# Sequence changes in a minibinder against a PilZ domain-containing protein

The target is a PilZ domain-containing protein from Hyphomicrobiales.

Target sequence: MWTETDTDNRLIQRRRTLRGARIVFNGGRSTINATVRNLSAKGAKLEVSSVVGIPDTFDLLVDGTARQPCRVAWRTLKELGVEFRSEH

Starting binder sequence: MKELLKRMIRTTERLQDINAALYETWRTRSRRNGTFSPKIARYFFEIDDTYSDMLEALKALLAQQ

Predicted structure:
């Protein structure tokens, strides 16, 4: 249902848990909320309100557990394609 | 009907895996050679995203069977 009440906690919890993430940089002092659009073992496509000020490397905290060092492969105004790095 | 959907899912998953393997080979070589292109990288990501959308739809149809 597409009414204004579709956002109750139970409906949100039934959606994919991979929707939420945080971009962490600047030694952990800066965080930006992101939505994971597509996630694989090697990388992710992220949606953000703005890519301005996001560095080319950062940590990605996907909802739940994974902290992943990342490198930006490409960016648009509101999207990032990132590669997960083992270490760099 | 159900078996056709399962076959379509498996085929789409294989294509997605092939695209991912091609990206890995391309990005490794292009970064080493200094020819990495963000535009080309984005094509690989968009293709992967398209396969994910297809898989989501196919799996939803299978669940309705």
């Amino acid at each position: 249902m597409w009414t204004e009440t579709d956002t109750d906690n139970r409906l949100i919890q039934r959606r994919r848990t991979l929707r939420g993430a945080r971009i962490v940089f600047n030694g952990g002092r800066s965080t930006i909320n992101a939505t994971v659009r597509n996630l694989s073992a090697k990388g992710a496509k992220l949606e953000v309100s703005s890519v301005v000020g996001i560095p080319d490397t950062f940590d990605l905290l996907v909802d739940g557990t994974a902290r992943q060092p990342c490198r930006v492969a490409w960016r648009t105004l509101k999207e990032l394609g990132v590669e997960f790095r083992s270490e760099h | 009907m159900k078996e056709l959907l399962k076959r379509m899912i498996r085929t789409t998953e294989r294509l997605q895996d092939i695209n991912a393997a091609l990206y890995e080979t391309w990005r490794t070589r292009s970064r080493r050679n200094g020819t990495f292109s963000p535009k080309i990288a984005r094509y690989f990501f968009e293709i992967d995203d398209t396969y994910s959308d297809m898989l989501e739809a196919l799996k939803a149809l299978l669940a309705q069977q």

All structures and outcomes here come from computational prediction, and none has been measured in an experiment.

## Arg27Ile/Phe36Tyr

The Arg27Ile/Phe36Tyr mutant is expected to be a much weaker binder than the starting design, which serves as the reference. In the reference, binder Arg27 on helix 1 forms a salt bridge with target Glu83, and Phe36 in the binder's loop rests against target Ala73. Isoleucine removes the charge, while tyrosine brings a hydroxyl to a nonpolar contact. The mutant cannot be placed reliably on the target, and either change could be responsible.

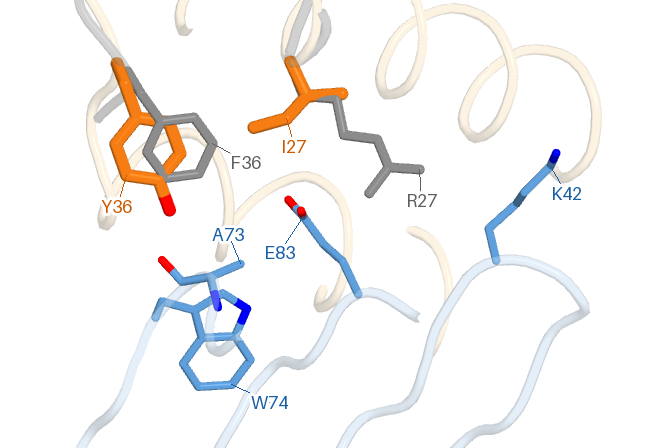
Arg27Ile and Phe36Tyr on the reference pose near target Lys42, Ala73, Trp74 and Glu83, with old side chains gray, new ones orange and target residues blue. These views use one predicted model apiece and draw its polar contacts as dashes; the text counts only contacts that most of the models share.

## Glu46Phe/Asp53Ala

Glu46Phe/Asp53Ala is predicted to weaken binding greatly. Both acids lie on binder helix 2, where Glu46 pairs with target Lys45 and Asp53 with target Arg37. No dependable complex emerges for the mutant. Losing these salt bridges may outweigh any relief of the repulsion between binder Glu46 and nearby target Glu79.

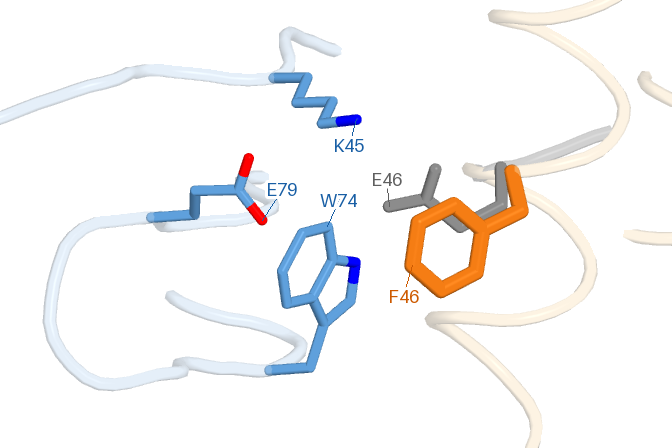
Glu46Phe on the reference pose, beside target Lys45, Trp74 and Glu79.

## Phe36Trp/Asp49Ser

A much weaker binder is expected from Phe36Trp/Asp49Ser, and its position on the target is uncertain. Asp49, on binder helix 2, forms salt bridges with target Arg37 and Lys45, which a short, neutral serine cannot replace. Tryptophan may also be too bulky for the loop's contact with target Ala73.

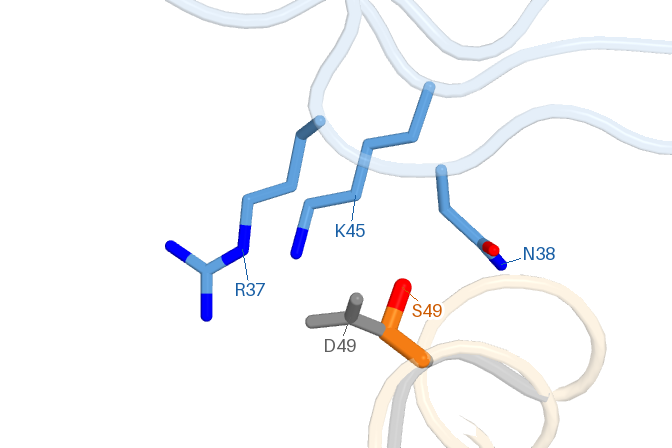
Asp49Ser on the reference pose, with target Arg37, Asn38 and Lys45.

## Asp48Val/Asp49Arg

With Asp48Val/Asp49Arg, predicted binding falls far below that of the reference. Valine cannot make the side-chain hydrogen bond that links binder Asp48 to target Asn38. Arginine at binder position 49 would face target Arg37 and Lys45, probably turning attraction into repulsion, although the mutant yields no reliable structure to confirm this.

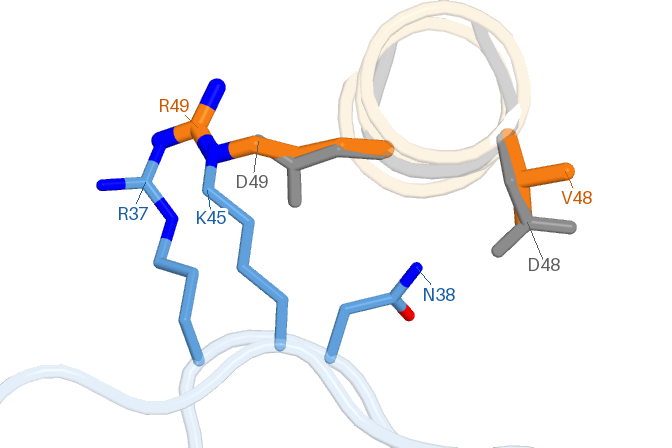
Asp48Val and Asp49Arg overlaid on the reference pose near target Arg37, Asn38 and Lys45.

## Arg31Tyr/Arg42Ile

Arg31Tyr/Arg42Ile is expected to be a far weaker binder, with no well-defined binding mode. Arg31, on binder helix 1, bridges to target Glu83 while lying against the like-charged target Arg71. Arg42, on binder helix 2, lies across target Trp74 and Thr76 and pairs with target Glu79. Arginine offers both a long packing surface and a positive tip, a combination that neither replacement supplies.

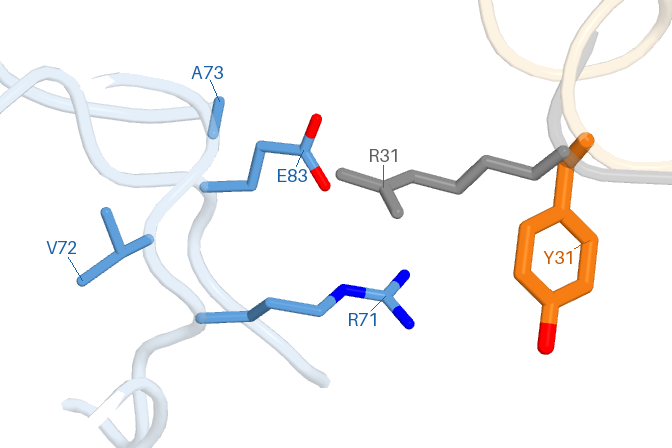
Arg31Tyr on the reference pose, among target Arg71, Val72, Ala73 and Glu83.

## Ala41Leu/Arg42Thr

The prediction for Ala41Leu/Arg42Thr is a large loss of binding. Ala41, on binder helix 2, only grazes target Ala73 and Trp74, but a light contact need not mean there is room for leucine. Threonine lacks the reach and charge with which binder Arg42 engages target Glu79. With the mutant's placement unresolved, crowding and the lost salt bridge are both plausible causes.

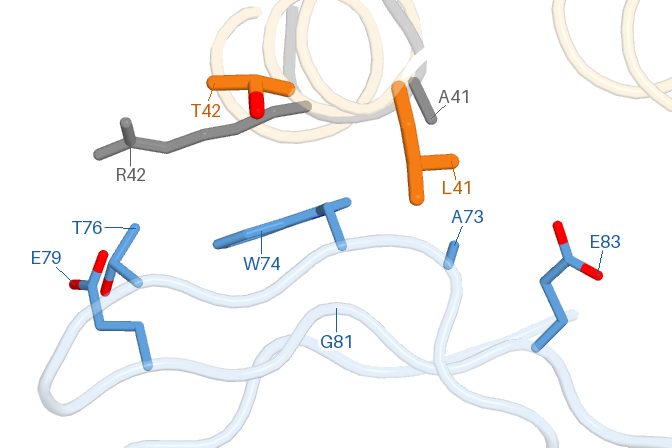
Ala41Leu and Arg42Thr on the reference pose, near target Ala73, Trp74, Thr76 and Glu79.

## Phe36Tyr/Asp48His

Phe36Tyr/Asp48His is also expected to bind much more weakly, and it does not dock convincingly. Tyrosine adds polarity where binder Phe36 meets target Ala73. Histidine can form hydrogen bonds, but its ring may not fit the geometry between binder Asp48 and target Asn38.

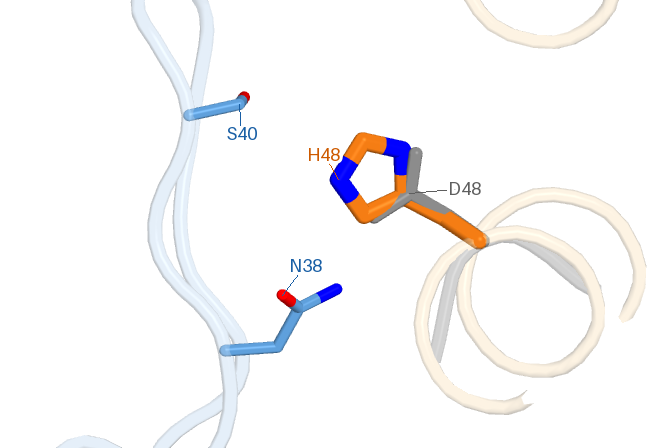
Asp48His on the reference pose, next to target Asn38 and Ser40.

## Phe45Trp/Ser52Asp

Phe45Trp/Ser52Asp leaves predicted binding about the same and is not carried forward. Phe45, on binder helix 2, covers a patch of target strands formed by Ala44, Ala73, Trp74, Gly81 and Val82. Tryptophan covers much the same area, exchanging target Ala73 for Lys45. Binder Asp52 loses the serine's hydrogen bond to target Asn38 and only skims the surface.

Elsewhere, binder Asp17 and Asp48 gain contacts with target Leu11 and Arg14, respectively, and binder Asp49 gains a backbone hydrogen bond with target Arg16. Binder Arg42 and Glu46 lose their salt bridges, and binder Tyr23 its packing against target Glu83. These gains and losses may roughly cancel.

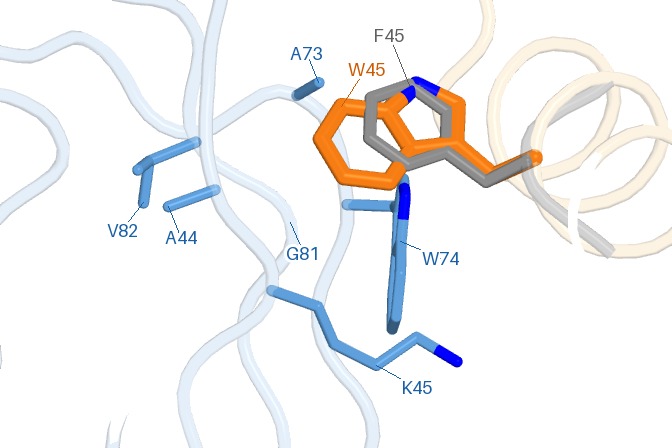
Phe45Trp in the mutant's pose, over target Ala44, Lys45, Ala73, Trp74, Gly81 and Val82.

## Pro38Ser/Tyr43Lys

The Pro38Ser/Tyr43Lys mutant is expected to be a weaker binder. On binder helix 2, Ser38 keeps the proline's contact with target Trp74 and adds a hydrogen bond to the backbone of target Ala73. Binder position 43 has no lasting target contact before or after. Binder Asp49 gains a hydrogen bond to target Asn38, but binder Arg42 loses its salt bridge, and packing is lost at target Glu83 and Ala44. The new hydrogen bonds apparently do not compensate.

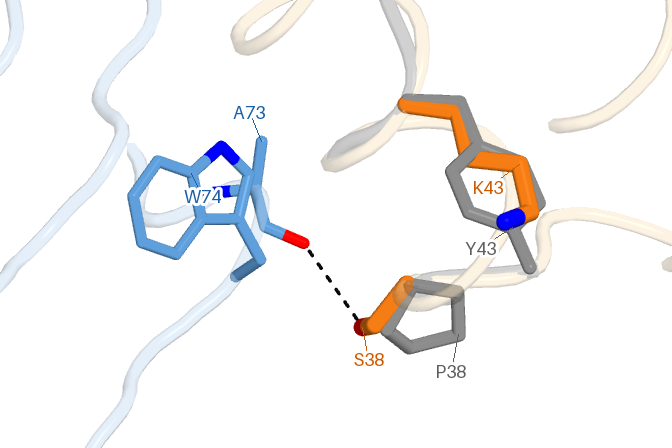
Pro38Ser and Tyr43Lys in the mutant's pose, with target Ala73 and Trp74.

## Ala41Val/Phe45Trp

Predicted binding drops sharply with Ala41Val/Phe45Trp, and no trustworthy complex is obtained. Binder positions 41 and 45 sit a helical turn apart, both near target Ala73 and Trp74. Because Trp45 is tolerated alongside Ser52Asp, suspicion falls on the branched valine, alone or crowded against the larger ring.

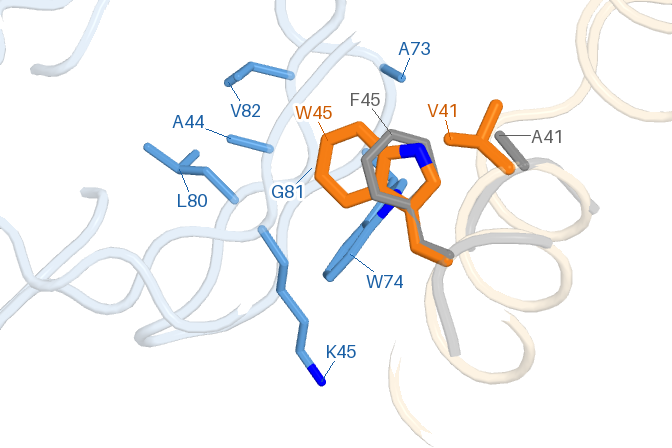
Ala41Val and Phe45Trp on the reference pose, near target Ala44, Ala73, Trp74, Gly81 and Val82.

## Phe45Ile/Asp53His

Phe45Ile/Asp53His is expected to give a far weaker binder, whose orientation on the target is unclear. Isoleucine probably cannot reproduce the broad, flat contact of binder Phe45 around target Trp74 and Gly81. Histidine also removes the acid that pairs with target Arg37, so the two effects cannot be separated.

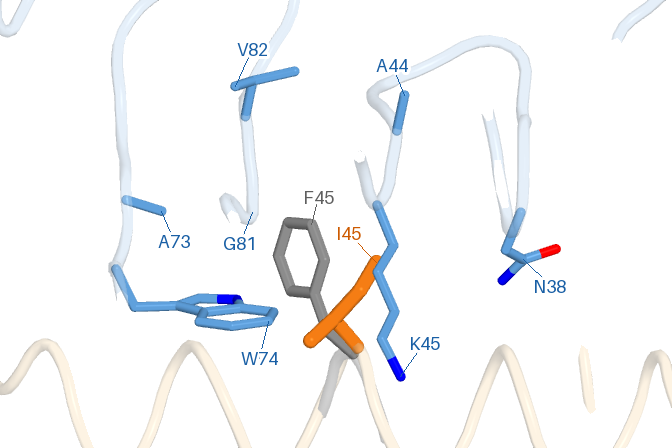
Phe45Ile on the reference pose, facing target Ala44, Ala73, Trp74, Gly81 and Val82.

## Glu13Gln/Asp49Glu

Glu13Gln/Asp49Glu is expected to give a stronger binder, and it becomes the reference. Binder Glu49 keeps the salt bridges to target Arg37 and Lys45 and now also packs against target Asn38 and Lys45. Its extra methylene seems to add reach and contact surface while preserving the charge. Position 13, on binder helix 1, has no persistent target contact with either side chain, making Asp49Glu the likelier contributor, though it is not tested alone.

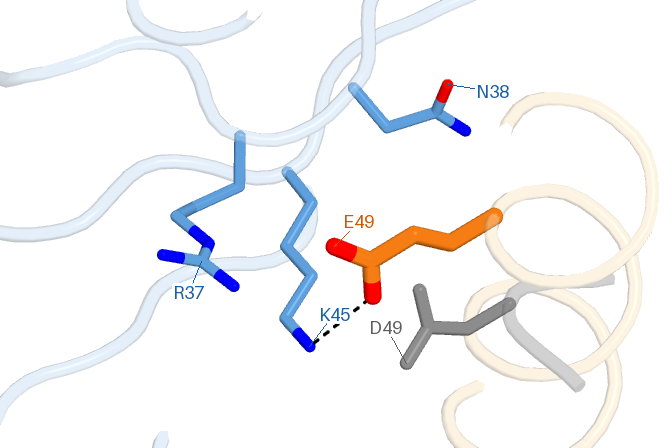
Asp49Glu with target Arg37, Asn38 and Lys45.

## Glu24Arg/Phe36Met

Against the new reference, Glu24Arg/Phe36Met is predicted to bind much more weakly. Glu24, on binder helix 1, sits near the like-charged target Glu87, whereas arginine there just brushes target Lys42. Methionine in the loop fails to hold the contact with target Ala73. The binder shifts, and its Tyr23 and Arg31 lose their packing against target Glu83 and Arg71, respectively. The rigid phenyl ring may help seat this region, although Glu24Arg could share the responsibility.

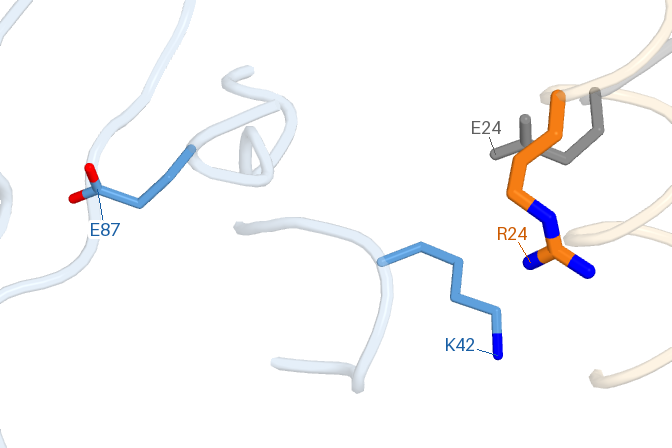
Glu24Arg near target Lys42 and Glu87.

## Arg27Ser/Asp53Asn

The Arg27Ser/Asp53Asn mutant is expected to be a stronger binder, and both changes join Glu13Gln/Asp49Glu in the reference. Binder Ser27 gives up the salt bridge to target Glu83, which it scarcely reaches, but the change also removes a positive charge near target Arg71. Binder Asp53 already lacks a steady contact in this background, as does asparagine. Binder Glu56 gains a salt bridge with target Arg15, which together with reduced repulsion may explain the gain. Arg27 is thus dispensable here, suggesting that the earlier Arg27Ile/Phe36Tyr result reflects the isoleucine or the tyrosine more than the missing charge.

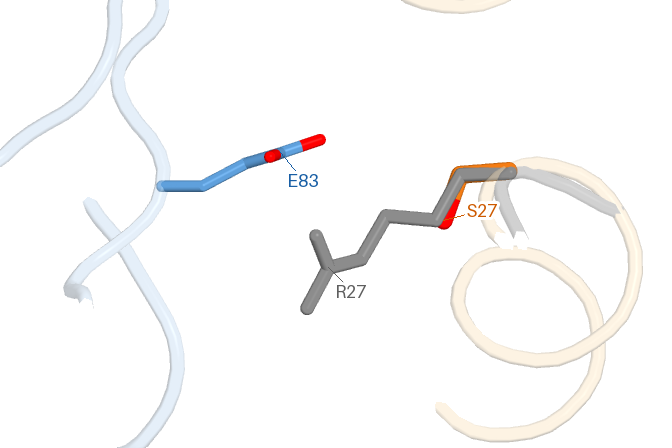
Arg27Ser in the mutant's pose, beside target Glu83.

## Glu49Asp/Thr50Trp

Much weaker binding is expected for Glu49Asp/Thr50Trp. Binder Asp49 still pairs with target Lys45 but no longer packs against it or target Asn38, and the bridge from binder Glu56 to target Arg15 disappears. Neither threonine nor tryptophan at binder position 50 steadily engages the target. The result fits a preference for the longer acid, though an indirect effect of the bulky tryptophan remains possible.

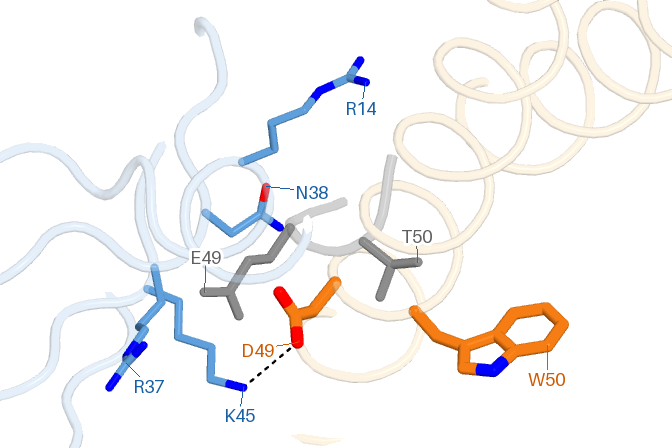
Glu49Asp and Thr50Trp with target Arg14, Arg37, Asn38 and Lys45.

## Tyr23Arg/Asp48His

Tyr23Arg/Asp48His is expected to be a far weaker binder and cannot be positioned with confidence. Tyr23, on binder helix 1, lies against target Glu83 and forms a hydrogen bond with it. Arginine could in principle pair with that acid, but it lacks the ring's shape. Histidine may again disturb the hydrogen bond from binder position 48 to target Asn38.

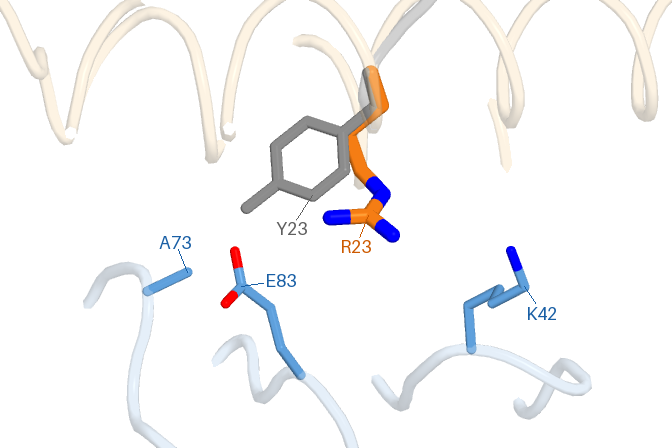
Tyr23Arg on the reference pose, near target Lys42, Ala73 and Glu83.

## Phe45Tyr/Glu56Asp

With Phe45Tyr/Glu56Asp, expected binding is essentially unchanged, so the reference stays. Binder Tyr45 retains the phenylalanine's packing and adds a hydrogen bond to the backbone of target Val82. Binder Glu49 also picks up a salt bridge to target Arg37 that the current reference lacks. However, the shorter Asp56 on binder helix 2 loses target Arg15 and only grazes target Thr17, which may offset these gains.

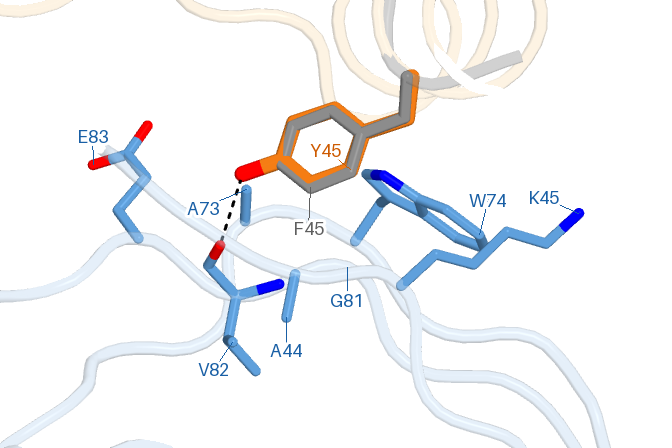
Phe45Tyr over target Ala44, Ala73, Trp74, Gly81 and Val82.

## Glu49Lys/Glu56Gln

Glu49Lys/Glu56Gln causes a large fall in predicted binding and leaves the complex poorly defined. Lysine at binder position 49 would confront target Lys45 with a like charge, and neutral Gln56 cannot form a salt bridge with target Arg15. As with Asp48Val/Asp49Arg, the result suggests that this basic part of the target needs acidic partners.

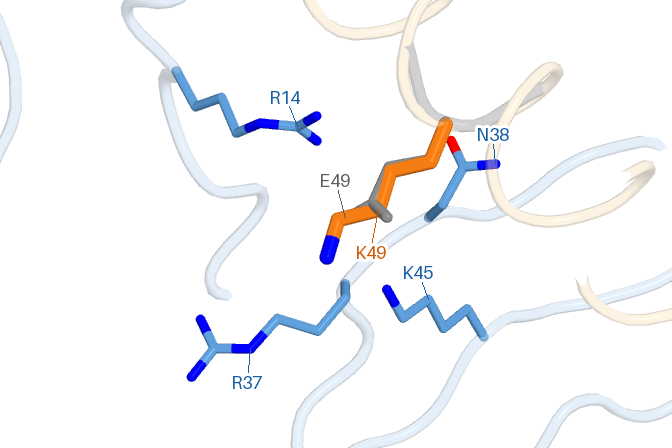
Glu49Lys on the reference pose, with target Arg14, Arg37, Asn38 and Lys45.

## Arg31Tyr/Asp48Ser

Arg31Tyr/Asp48Ser is expected to be a much weaker binder, with no reliable placement. Tyrosine removes a like charge near target Arg71, but it also removes the binder's remaining salt bridge to target Glu83. Serine at binder position 48 may be too short to reach target Asn38. Either change could account for the loss.

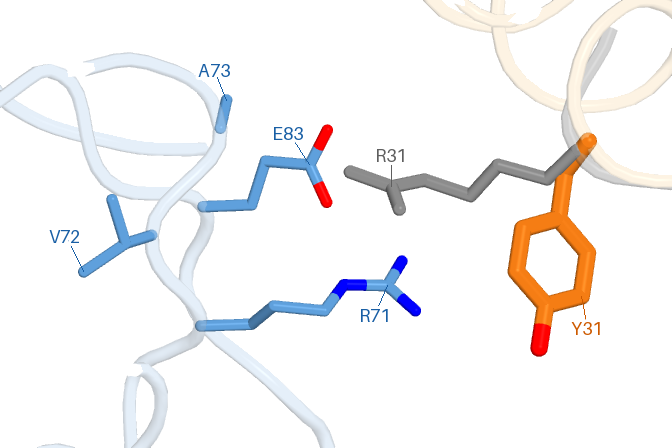
Arg31Tyr overlaid on the reference pose beside target Arg71, Val72, Ala73 and Glu83.

## The resulting design and the target's preferences

The best design carries Glu13Gln/Arg27Ser/Asp49Glu/Asp53Asn and is expected to be a much stronger binder than the starting design. Its interface is predicted with confidence.

Final binder sequence: MKELLKRMIRTTQRLQDINAALYETWSTRSRRNGTFSPKIARYFFEIDETYSNMLEALKALLAQQ

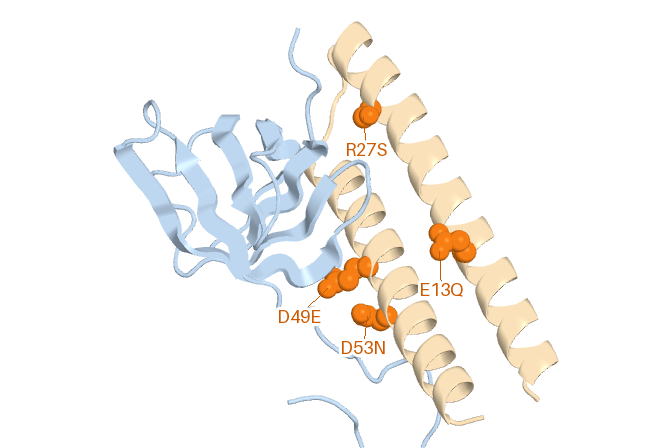
The whole final complex, with the target pale blue, the binder pale orange and the side chains that differ from the start as orange spheres.

Every mutant carries two changes, so preferences at single positions are inferences. At the center of the interface, the predictions favor an aromatic ring at binder position 45, over target Ala44, Ala73, Trp74, Gly81 and Val82. Phenylalanine serves, and tyrosine or tryptophan can be tolerated. Around it, they favor keeping binder Phe36 against target Ala73, binder Pro38 against target Trp74 and a small alanine at binder position 41.

Along helix 2, they favor acids facing the target's basic residues: glutamate at position 49 for target Lys45, and at position 56 for target Arg15. Binder Asp48 and Ser52 supply hydrogen bonds to target Asn38. The target's acids call for positive or hydrogen-bonding partners, with binder Arg42 meeting target Glu79, and binder Arg31 and Tyr23 meeting target Glu83. Binder Glu24 pairs with target Lys42 in the final model, while position 27 can be small and neutral.

The predictions argue against a positive charge or a serine at binder position 49, isoleucine at 45, added bulk at 41, and replacement of Phe36, Asp48 or the arginines at 31 and 42.